Designing a minibinder against a Pedobacter response regulator receiver

Target sequence: MGKEVFILEDDKDIGFILNHVLFEHGYQVSVYENLSDIRQGLDDHLPDLLLMDVRLPDGNGLDLCAELKSAEGDSLPILMMSADLDVHLNSICVADEFIAKPFDLNVILGKIEFHLRKAG

Starting binder: DEESEEAEEEALDRRIFLVLRRIIKKIHKYAKKIAKAAKNGDDDDGKEKIAKYRERLVQILQMFLTVIKEYIERRRRRRRRQ

Predicted complex (target, then binder):
């Protein structure tokens, strides 16, 4: 159960809370605040799952999602957090899940557990 | 062993307390920003700022509810052991 989760979230307080909650549920967690930093982390090693914002101060998380899916396929679950409430347009994302903002932490925990058990 | 379990529970309580303090501070921050934006008028810039801070406040409040529920549940389990 020592699965590793990378979190890409630019709000330090939201990231801290996500880190705490996932750590309490048995995950190893790394929190990145922008695309530049998480790209460096991904160069070092891949996590078991990626939880990622769509909007970052230095770009669009959907671009990174597309890159990772092209390189890793289904071996890396990617969950996207989006403030876009237009569900029809959200279906064009290649991510494994869409999570609407504002999100429920229990929903995130359930989706992480589901995708980690499916992958492994 | 009892001593190891008690130490782990105290560490968890400290982490939860720190999380709750950050949530409370964030609630105050966004509430103040909303009040300031509303006081400066309701032009398009003010409305956009209010919508942004309101979204963040709703997110933080939902997180607060989850953390509080988990803390209360942990306290109830401890009473069974005492």
């Amino acid at each position: 159960m020592g699965k590793e989760v990378f979190i890409l979230e630019d709000d330090k307080d939201i990231g801290f809370i996500l880190n705490h909650v996932l750590f309490e549920h048995g995950y190893q967690v790394s929190v990145y605040e922008n695309l530049s930093d998480i790209r460096q982390g991904l160069d070092d090693h891949l996590p078991d799952l990626l939880l990622m914002d769509v909007r970052l101060p230095d770009g669009n998380g959907l671009d990174l999602c597309a890159e990772l899916k092209s390189a890793e396929g289904d071996s890396l679950p990617i969950l996207m957090m989006s403030a876009d409430l237009d569900v029809h347009l959200n279906s064009i994302c290649v991510a494994d899940e869409f999570i609407a903002k504002p999100f429920d932490l229990n929903v995130i925990l359930g989706k992480i557990e589901f995708h980690l058990r499916k992958a492994g | 062993d009892e001593e190891s379990e008690e130490a782990e529970e105290e560490a968890l309580d400290r982490r939860i307390f720190l999380v709750l303090r950050r949530i409370i501070k964030k609630i105050h921050k966004y509430a103040k920003k909303i009040a300031k934006a509303a006081k400066n008028g309701d032009d398009d810039d003010g409305k956009e700022k209010i919508a942004k801070y309101r979204e963040r406040l709703v997110q933080i409040l939902q997180m607060f509810l989850t953390v509080i529920k988990e803390y209360i549940e942990r306290r109830r389990r401890r009473r069974r052991r005492q």

All structures here were modeled, so every effect on binding is a prediction rather than a measurement.

Trial 1. With Arg22→Lys and Thr66→Ser, the starting design was predicted to be roughly matched as a binder, and it remained the current lead. On the binder's first helix, Lys22 still lay against target Phe16 but lacked arginine's salt bridge to target Asp13. On the second helix, Ser66 stayed against target Leu105 and added hydrogen bonds to its backbone and to target Asp104. Gains and losses may have offset each other.

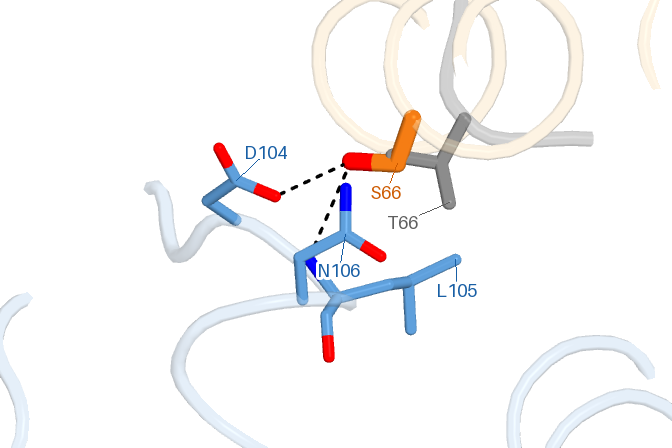
Thr66→Ser beside target Asp104, Leu105 and Asn106, with the old side chain gray, the new one orange and target residues blue. Only one of the repeated predictions is pictured each time, with dashes for its possible hydrogen bonds; the text goes by what most predictions agree on, which may be fewer bonds.

Trial 2. For Val19→Glu and Thr66→Asp, predicted binding was lower, and both were dropped. The variant could not be placed reliably on the target. Val19 had rested on target Phe16, Ile17 and His20, and Thr66 on target Leu105. Either swap may have been costly for bringing a negative charge onto a largely nonpolar surface.

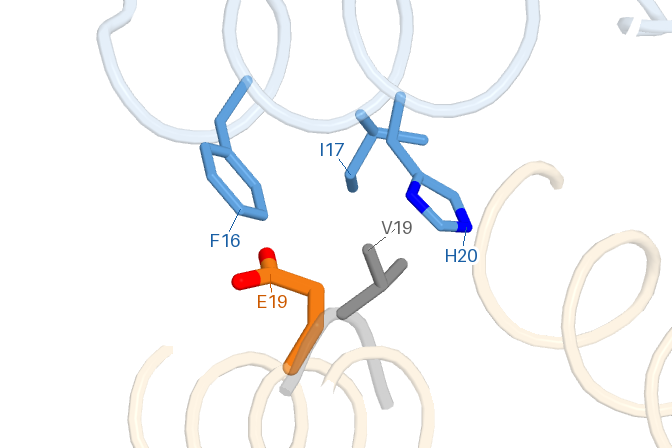
Val19→Glu with target Phe16, Ile17 and His20.

Trial 3. Once Glu55→Arg was introduced, the modeled interaction persisted about as before, so the current lead stayed. Glu55, on the second helix, had only grazed target Ala83 and Lys101, and arginine merely brushed target Pro102. So little contact probably explained why reversing the charge mattered little in this design.

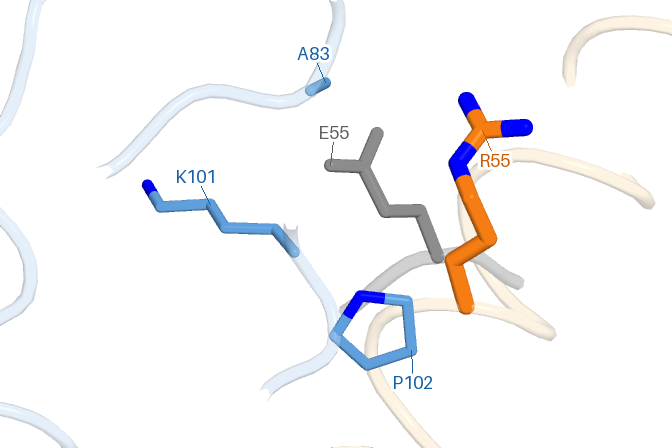
Glu55→Arg with target Ala83, Lys101 and Pro102.

Trial 4. Against Glu55→Val with Met63→Ile, the current lead was predicted to remain the better binder. The variant's position on the target was uncertain. Met63 had reached from the second helix into a hydrophobic patch of target Ile14, Ile17, Leu18, Phe103 and Leu105. Shorter, branched isoleucine may have fitted poorly there, although the swap at 55 could also have contributed.

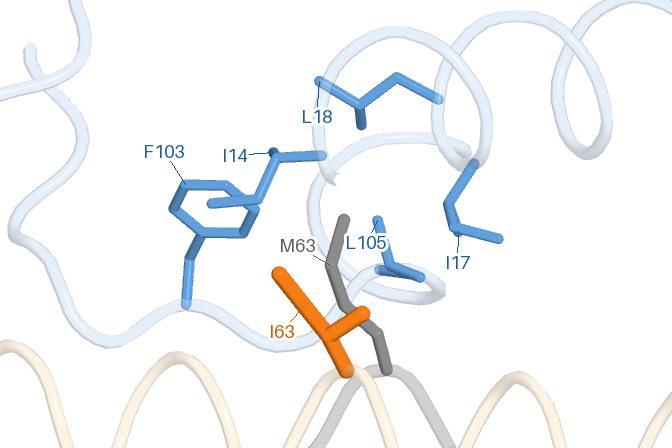
Met63→Ile with target Ile14, Ile17, Leu18, Phe103 and Leu105.

Trial 5. For Ile23→Leu and Val67→Ser, computed binding fell, and neither was kept. No dependable complex emerged. Ile23, on the first helix, had sat against target Ile17, while Val67, on the second, had lightly touched target Ile17 and Val21. Either the altered branching at 23 or the small polar side chain at 67 could have loosened this nonpolar packing.

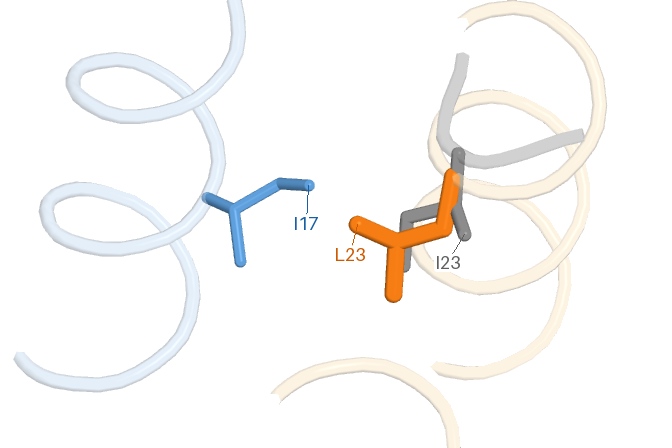
Ile23→Leu with target Ile17.

Trial 6. Once Met63→Pro and Glu70→Tyr were introduced, the predicted interaction weakened, and the pair was discarded. The model did not settle on a binding arrangement. Proline removed methionine's reach into the hydrophobic patch, and it tends to disrupt helices because it lacks a backbone NH. That made it the likelier cause, since Glu70 had only skimmed target His25 and Asn106.

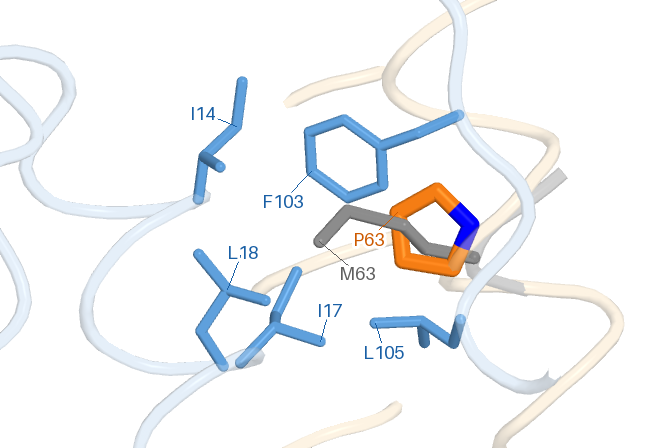
Met63→Pro overlaid on the earlier design's pose, with target Ile14, Ile17, Leu18, Phe103 and Leu105.

Trial 7. Tyr30→Phe with Glu70→Phe was expected to leave the current lead the stronger binder, and was set aside. The variant's placement was unreliable. Phenylalanine lacked the hydroxyl that let Tyr30, on the first helix, hydrogen-bond to target Asp11. Losing that bond may have mattered, but its effect could not be separated from that of the new ring at 70.

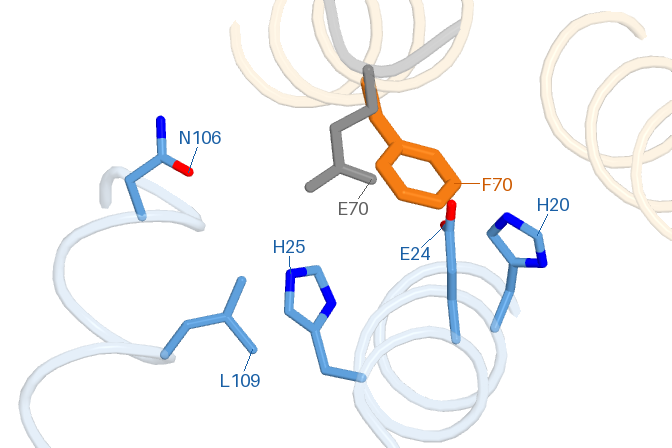
Glu70→Phe overlaid on the earlier design's pose, with target His20, Glu24, His25, Asn106 and Leu109.

Trial 8. For Gln59→Phe alone, predicted binding was lower, and glutamine stayed. Gln59, on the second helix, had lain against target loop residues Pro102 and Phe103 and hydrogen-bonded to the Phe103 backbone. The variant gave no trustworthy complex, perhaps because a bulky ring could neither make that bond nor fit the same space.

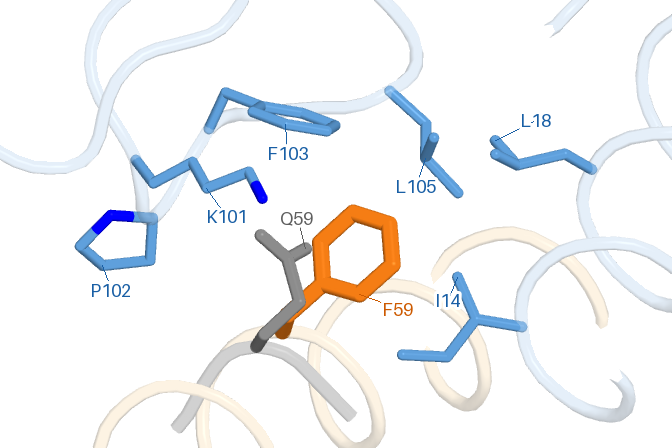
Gln59→Phe with target Ile14, Leu18, Lys101, Pro102, Phe103 and Leu105.

Trial 9. Once Lys26→Phe was introduced, the modeled interaction strengthened greatly, and this design became the current lead. Lys26, on the first helix, had formed salt bridges with target Asp11 and Asp13. Phenylalanine gave these up but stayed against Asp13 and extended onto target Phe16 and Ile17. Binder Lys29 now paired with Asp13, while binder Arg22 let go of it. Covering nonpolar surface was apparently worth more here than the original charge pairs.

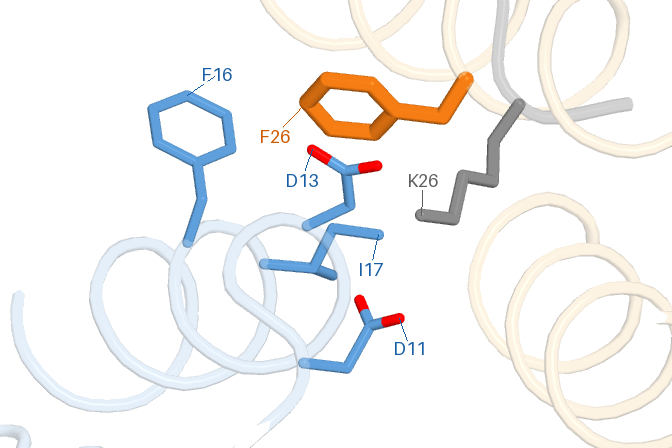
Lys26→Phe with target Asp11, Asp13, Phe16 and Ile17.

Trial 10. With Phe26→Asn and Glu55→Asp, the current lead was predicted to be much the better binder, and it was retained. Asn26 hydrogen-bonded to target Asp13 but left target Phe16 and Ile17 behind. Glu55 had formed a salt bridge with target Lys101 in the current lead, and the shorter aspartate lost it. Both losses probably counted.

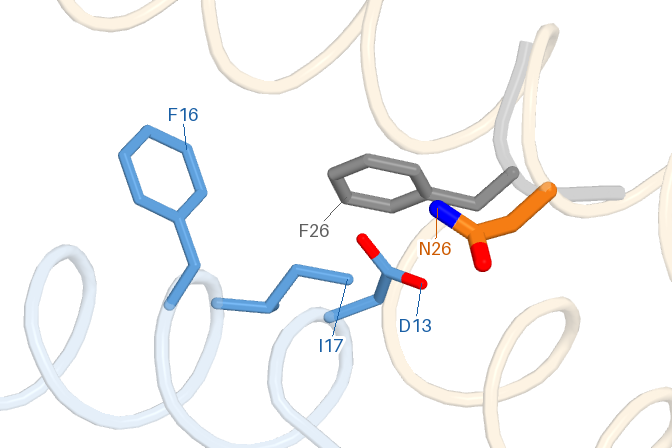
Phe26→Asn with target Asp13, Phe16 and Ile17.

Trial 11. For Tyr30→His, computed binding dropped, so tyrosine stayed. Histidine made no lasting contact with the target, and the hydrogen bond to target Asp11 disappeared. Binder Phe26 also slipped off target Phe16 and Ile17. Together with trial 7, this suggested that tyrosine's reach and hydroxyl helped seat the first helix.

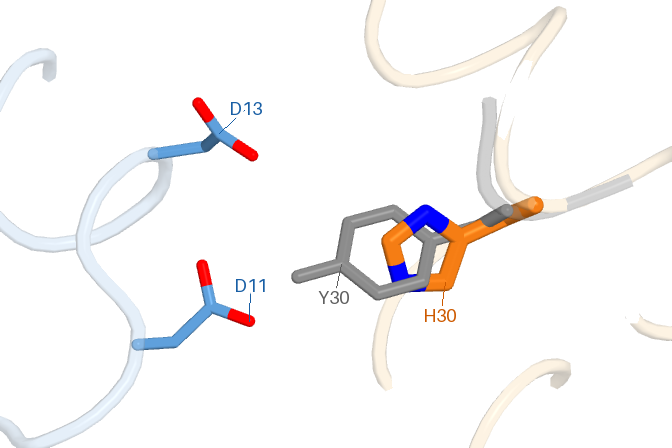
Tyr30→His with target Asp11 and Asp13.

Trial 12. Once Lys29→Arg was introduced, the predicted interaction weakened sharply, and the swap was rejected. Arginine kept the salt bridge from the first helix to target Asp13, so that contact did not explain the result. Elsewhere, binder Phe26 lost target Phe16 and Ile17, and binder Arg56 lost target Ile14. Even this conservative swap may have shifted the binder away from its hydrophobic contacts.

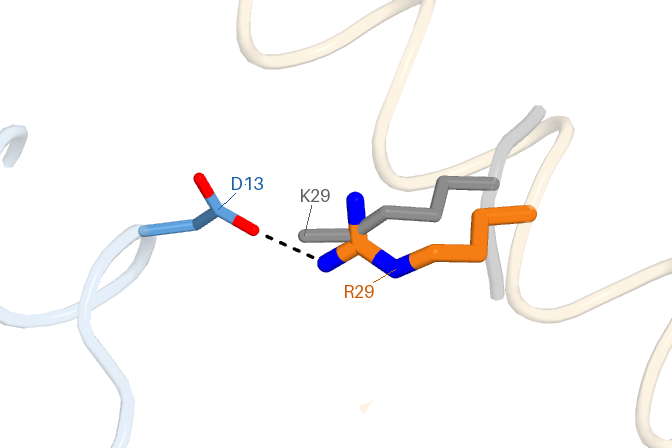
Lys29→Arg with target Asp13.

Trial 13. Against Ile16→Leu with Glu55→Arg, the current lead was predicted to keep the advantage, and it stayed. Ile16, on the first helix, had no consistent target contact, and leucine only grazed target His20. Arg55 lost the salt bridge to target Lys101, replacing an attractive charge with a like one. Unlike in trial 3, there was now a bridge to lose, which may explain the different outcome.

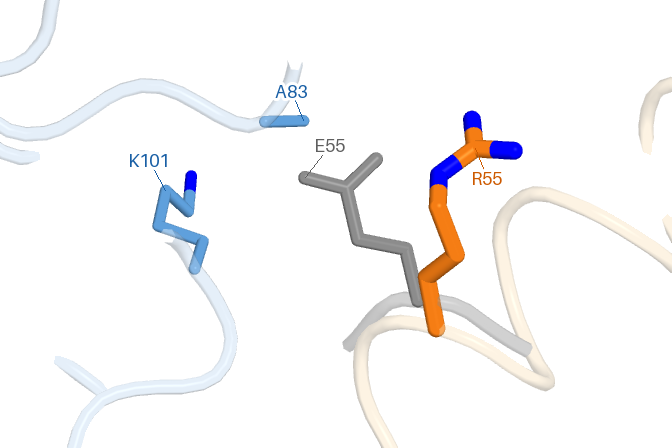
Glu55→Arg with target Ala83 and Lys101.

Trial 14. For Gln62→Val and Met63→Asn, predicted binding was far lower, and both were dropped. The binder could not be positioned with any certainty. Gln62 had leaned on target Pro102, and valine was shorter and less suited to a helix. Asparagine put a short polar group where Met63 had filled the hydrophobic patch, plausibly the larger cost.

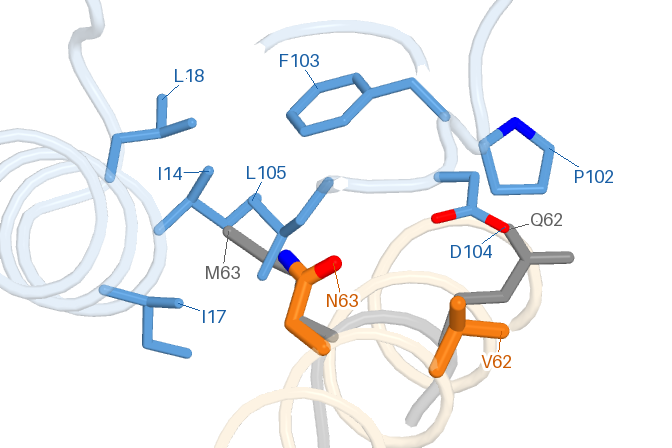
Met63→Asn and Gln62→Val with target Ile14, Ile17, Leu18, Pro102, Phe103, Asp104 and Leu105.

Trial 15. Once Lys29→Leu was introduced, the modeled interaction became much weaker, and lysine was retained. No reliable complex was obtained. Leucine could not form the salt bridge to target Asp13. Since arginine had kept that bridge and also fared badly, the position seemed to need lysine's shape as well as its charge.

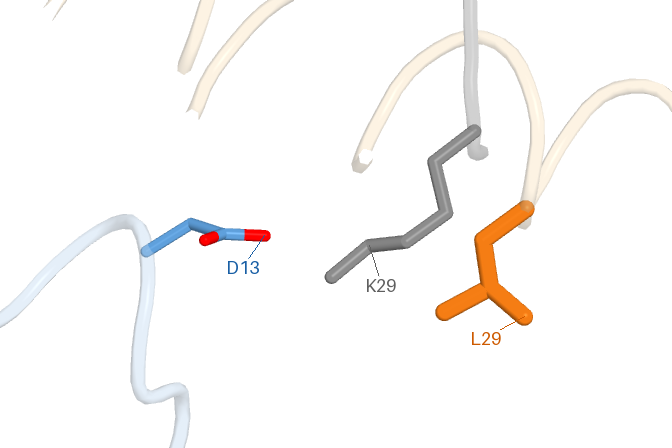
Lys29→Leu with target Asp13.

Trial 16. With Leu12→Lys and Val67→Leu, the current lead was predicted to be outperformed, and the variant took its place. Position 12, on the first helix, only brushed target Glu24 before and after. Leu67 sat firmly against target Val21 and Leu105, which valine had scarcely reached, and binder Thr66 gained a hydrogen bond to target Asp104. The added nonpolar reach was a plausible cause, though neither swap was tested alone.

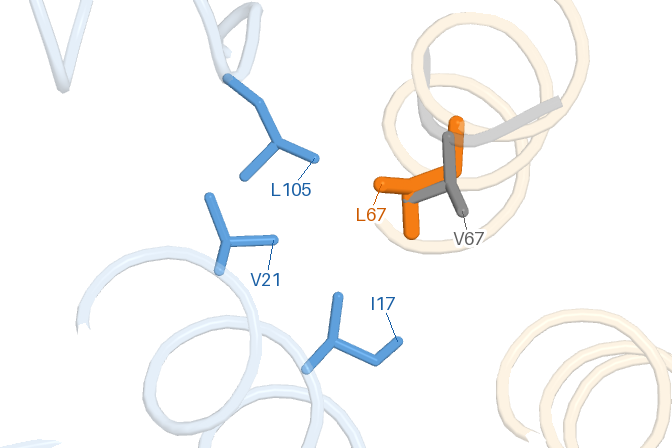
Val67→Leu with target Ile17, Val21 and Leu105.

Trial 17. For Ile16→Leu and Arg56→Ile, computed binding was higher, and both were carried into the new current lead. Leu16 again just skimmed target His20. On the second helix, Ile56 gave up arginine's salt bridges to target Asp10 and Asp11 but kept its packing against Asp11 and target Ile14. A compact nonpolar side chain may have suited Ile14 better, but the contacts did not clearly explain the gain or assign it to either swap.

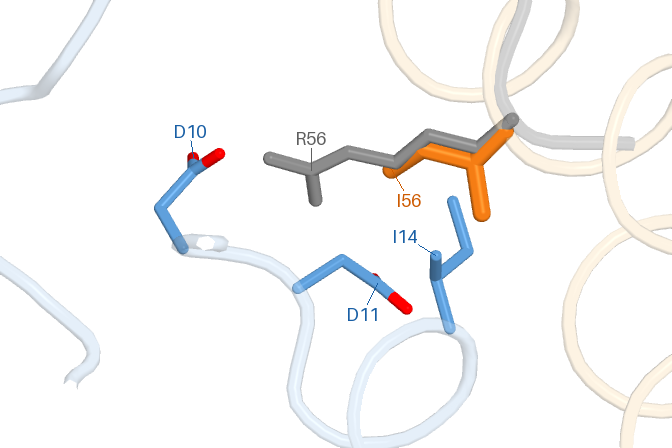
Arg56→Ile with target Asp10, Asp11 and Ile14.

Trial 18. Once Phe26→Val and Leu67→Phe were introduced, the predicted interaction weakened greatly, and the current lead stood. Val26 touched only target Asp13, losing target Phe16 and Ile17. Phe67 added target Ile17 and His20 to leucine's contacts, but binder Met63 lost target Ile14 and binder Thr66 lost its bond to target Asp104. Valine was probably too small, and the ring at 67 may have crowded its neighbors.

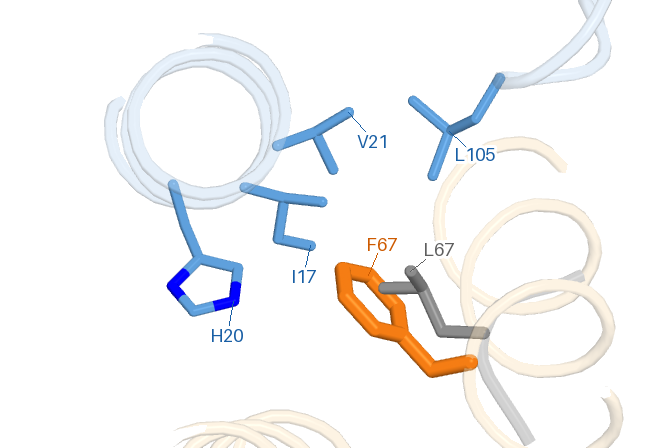
Leu67→Phe with target Ile17, His20, Val21 and Leu105.

The best design overall came from trial 17 and carried Leu12→Lys, Ile16→Leu, Lys26→Phe, Arg56→Ile and Val67→Leu. It was predicted to bind far better than the starting design, with a confidently modeled interface.

Final binder: DEESEEAEEEAKDRRLFLVLRRIIKFIHKYAKKIAKAAKNGDDDDGKEKIAKYREILVQILQMFLTLIKEYIERRRRRRRRQ

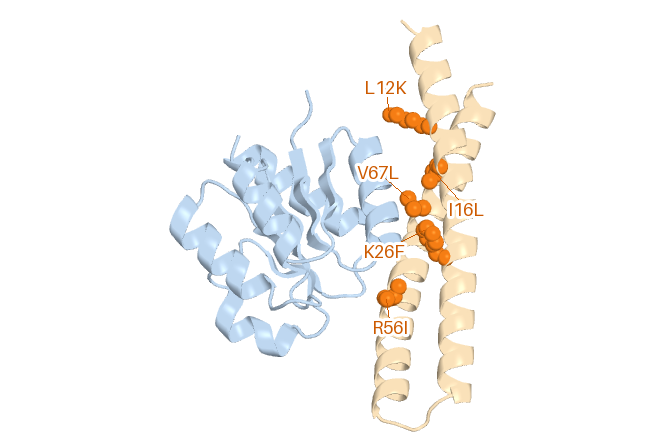
The whole final complex, with the target pale blue, the binder pale orange and side chains that differ from the start as orange spheres.

For this target, the predictions favored two helices covering the nonpolar surface of target Ile14, Phe16, Ile17, Val21 and Leu105. On the binder's first helix, that meant an aromatic ring at 26, the clearest single gain, supported by Val19 and Ile23. On the second, it meant long, flexible methionine at 63 and medium-sized aliphatic side chains at 56, 60 and 67.

Around that core, the predictions favored specific polar partners: binder Lys29 for target Asp13, binder Tyr30 for target Asp11 and Asp13, and binder Gln59 for the backbone of target Phe103. Binder Glu55 paired with target Lys101, and a small hydroxyl side chain at 66 suited target Asp104 and Leu105.

The models argued against replacing Lys29, Tyr30 or Gln59, even where a similar side chain was tried. With less certainty, because the swaps came in pairs, they disfavored small side chains at 26, isoleucine, proline or asparagine at 63, acids at 19 or 66, and serine or phenylalanine at 67. Salt bridges to the target's aspartates were not worth preserving at every position: the best predicted binder gave them up at 26 and 56 and placed nonpolar side chains there instead.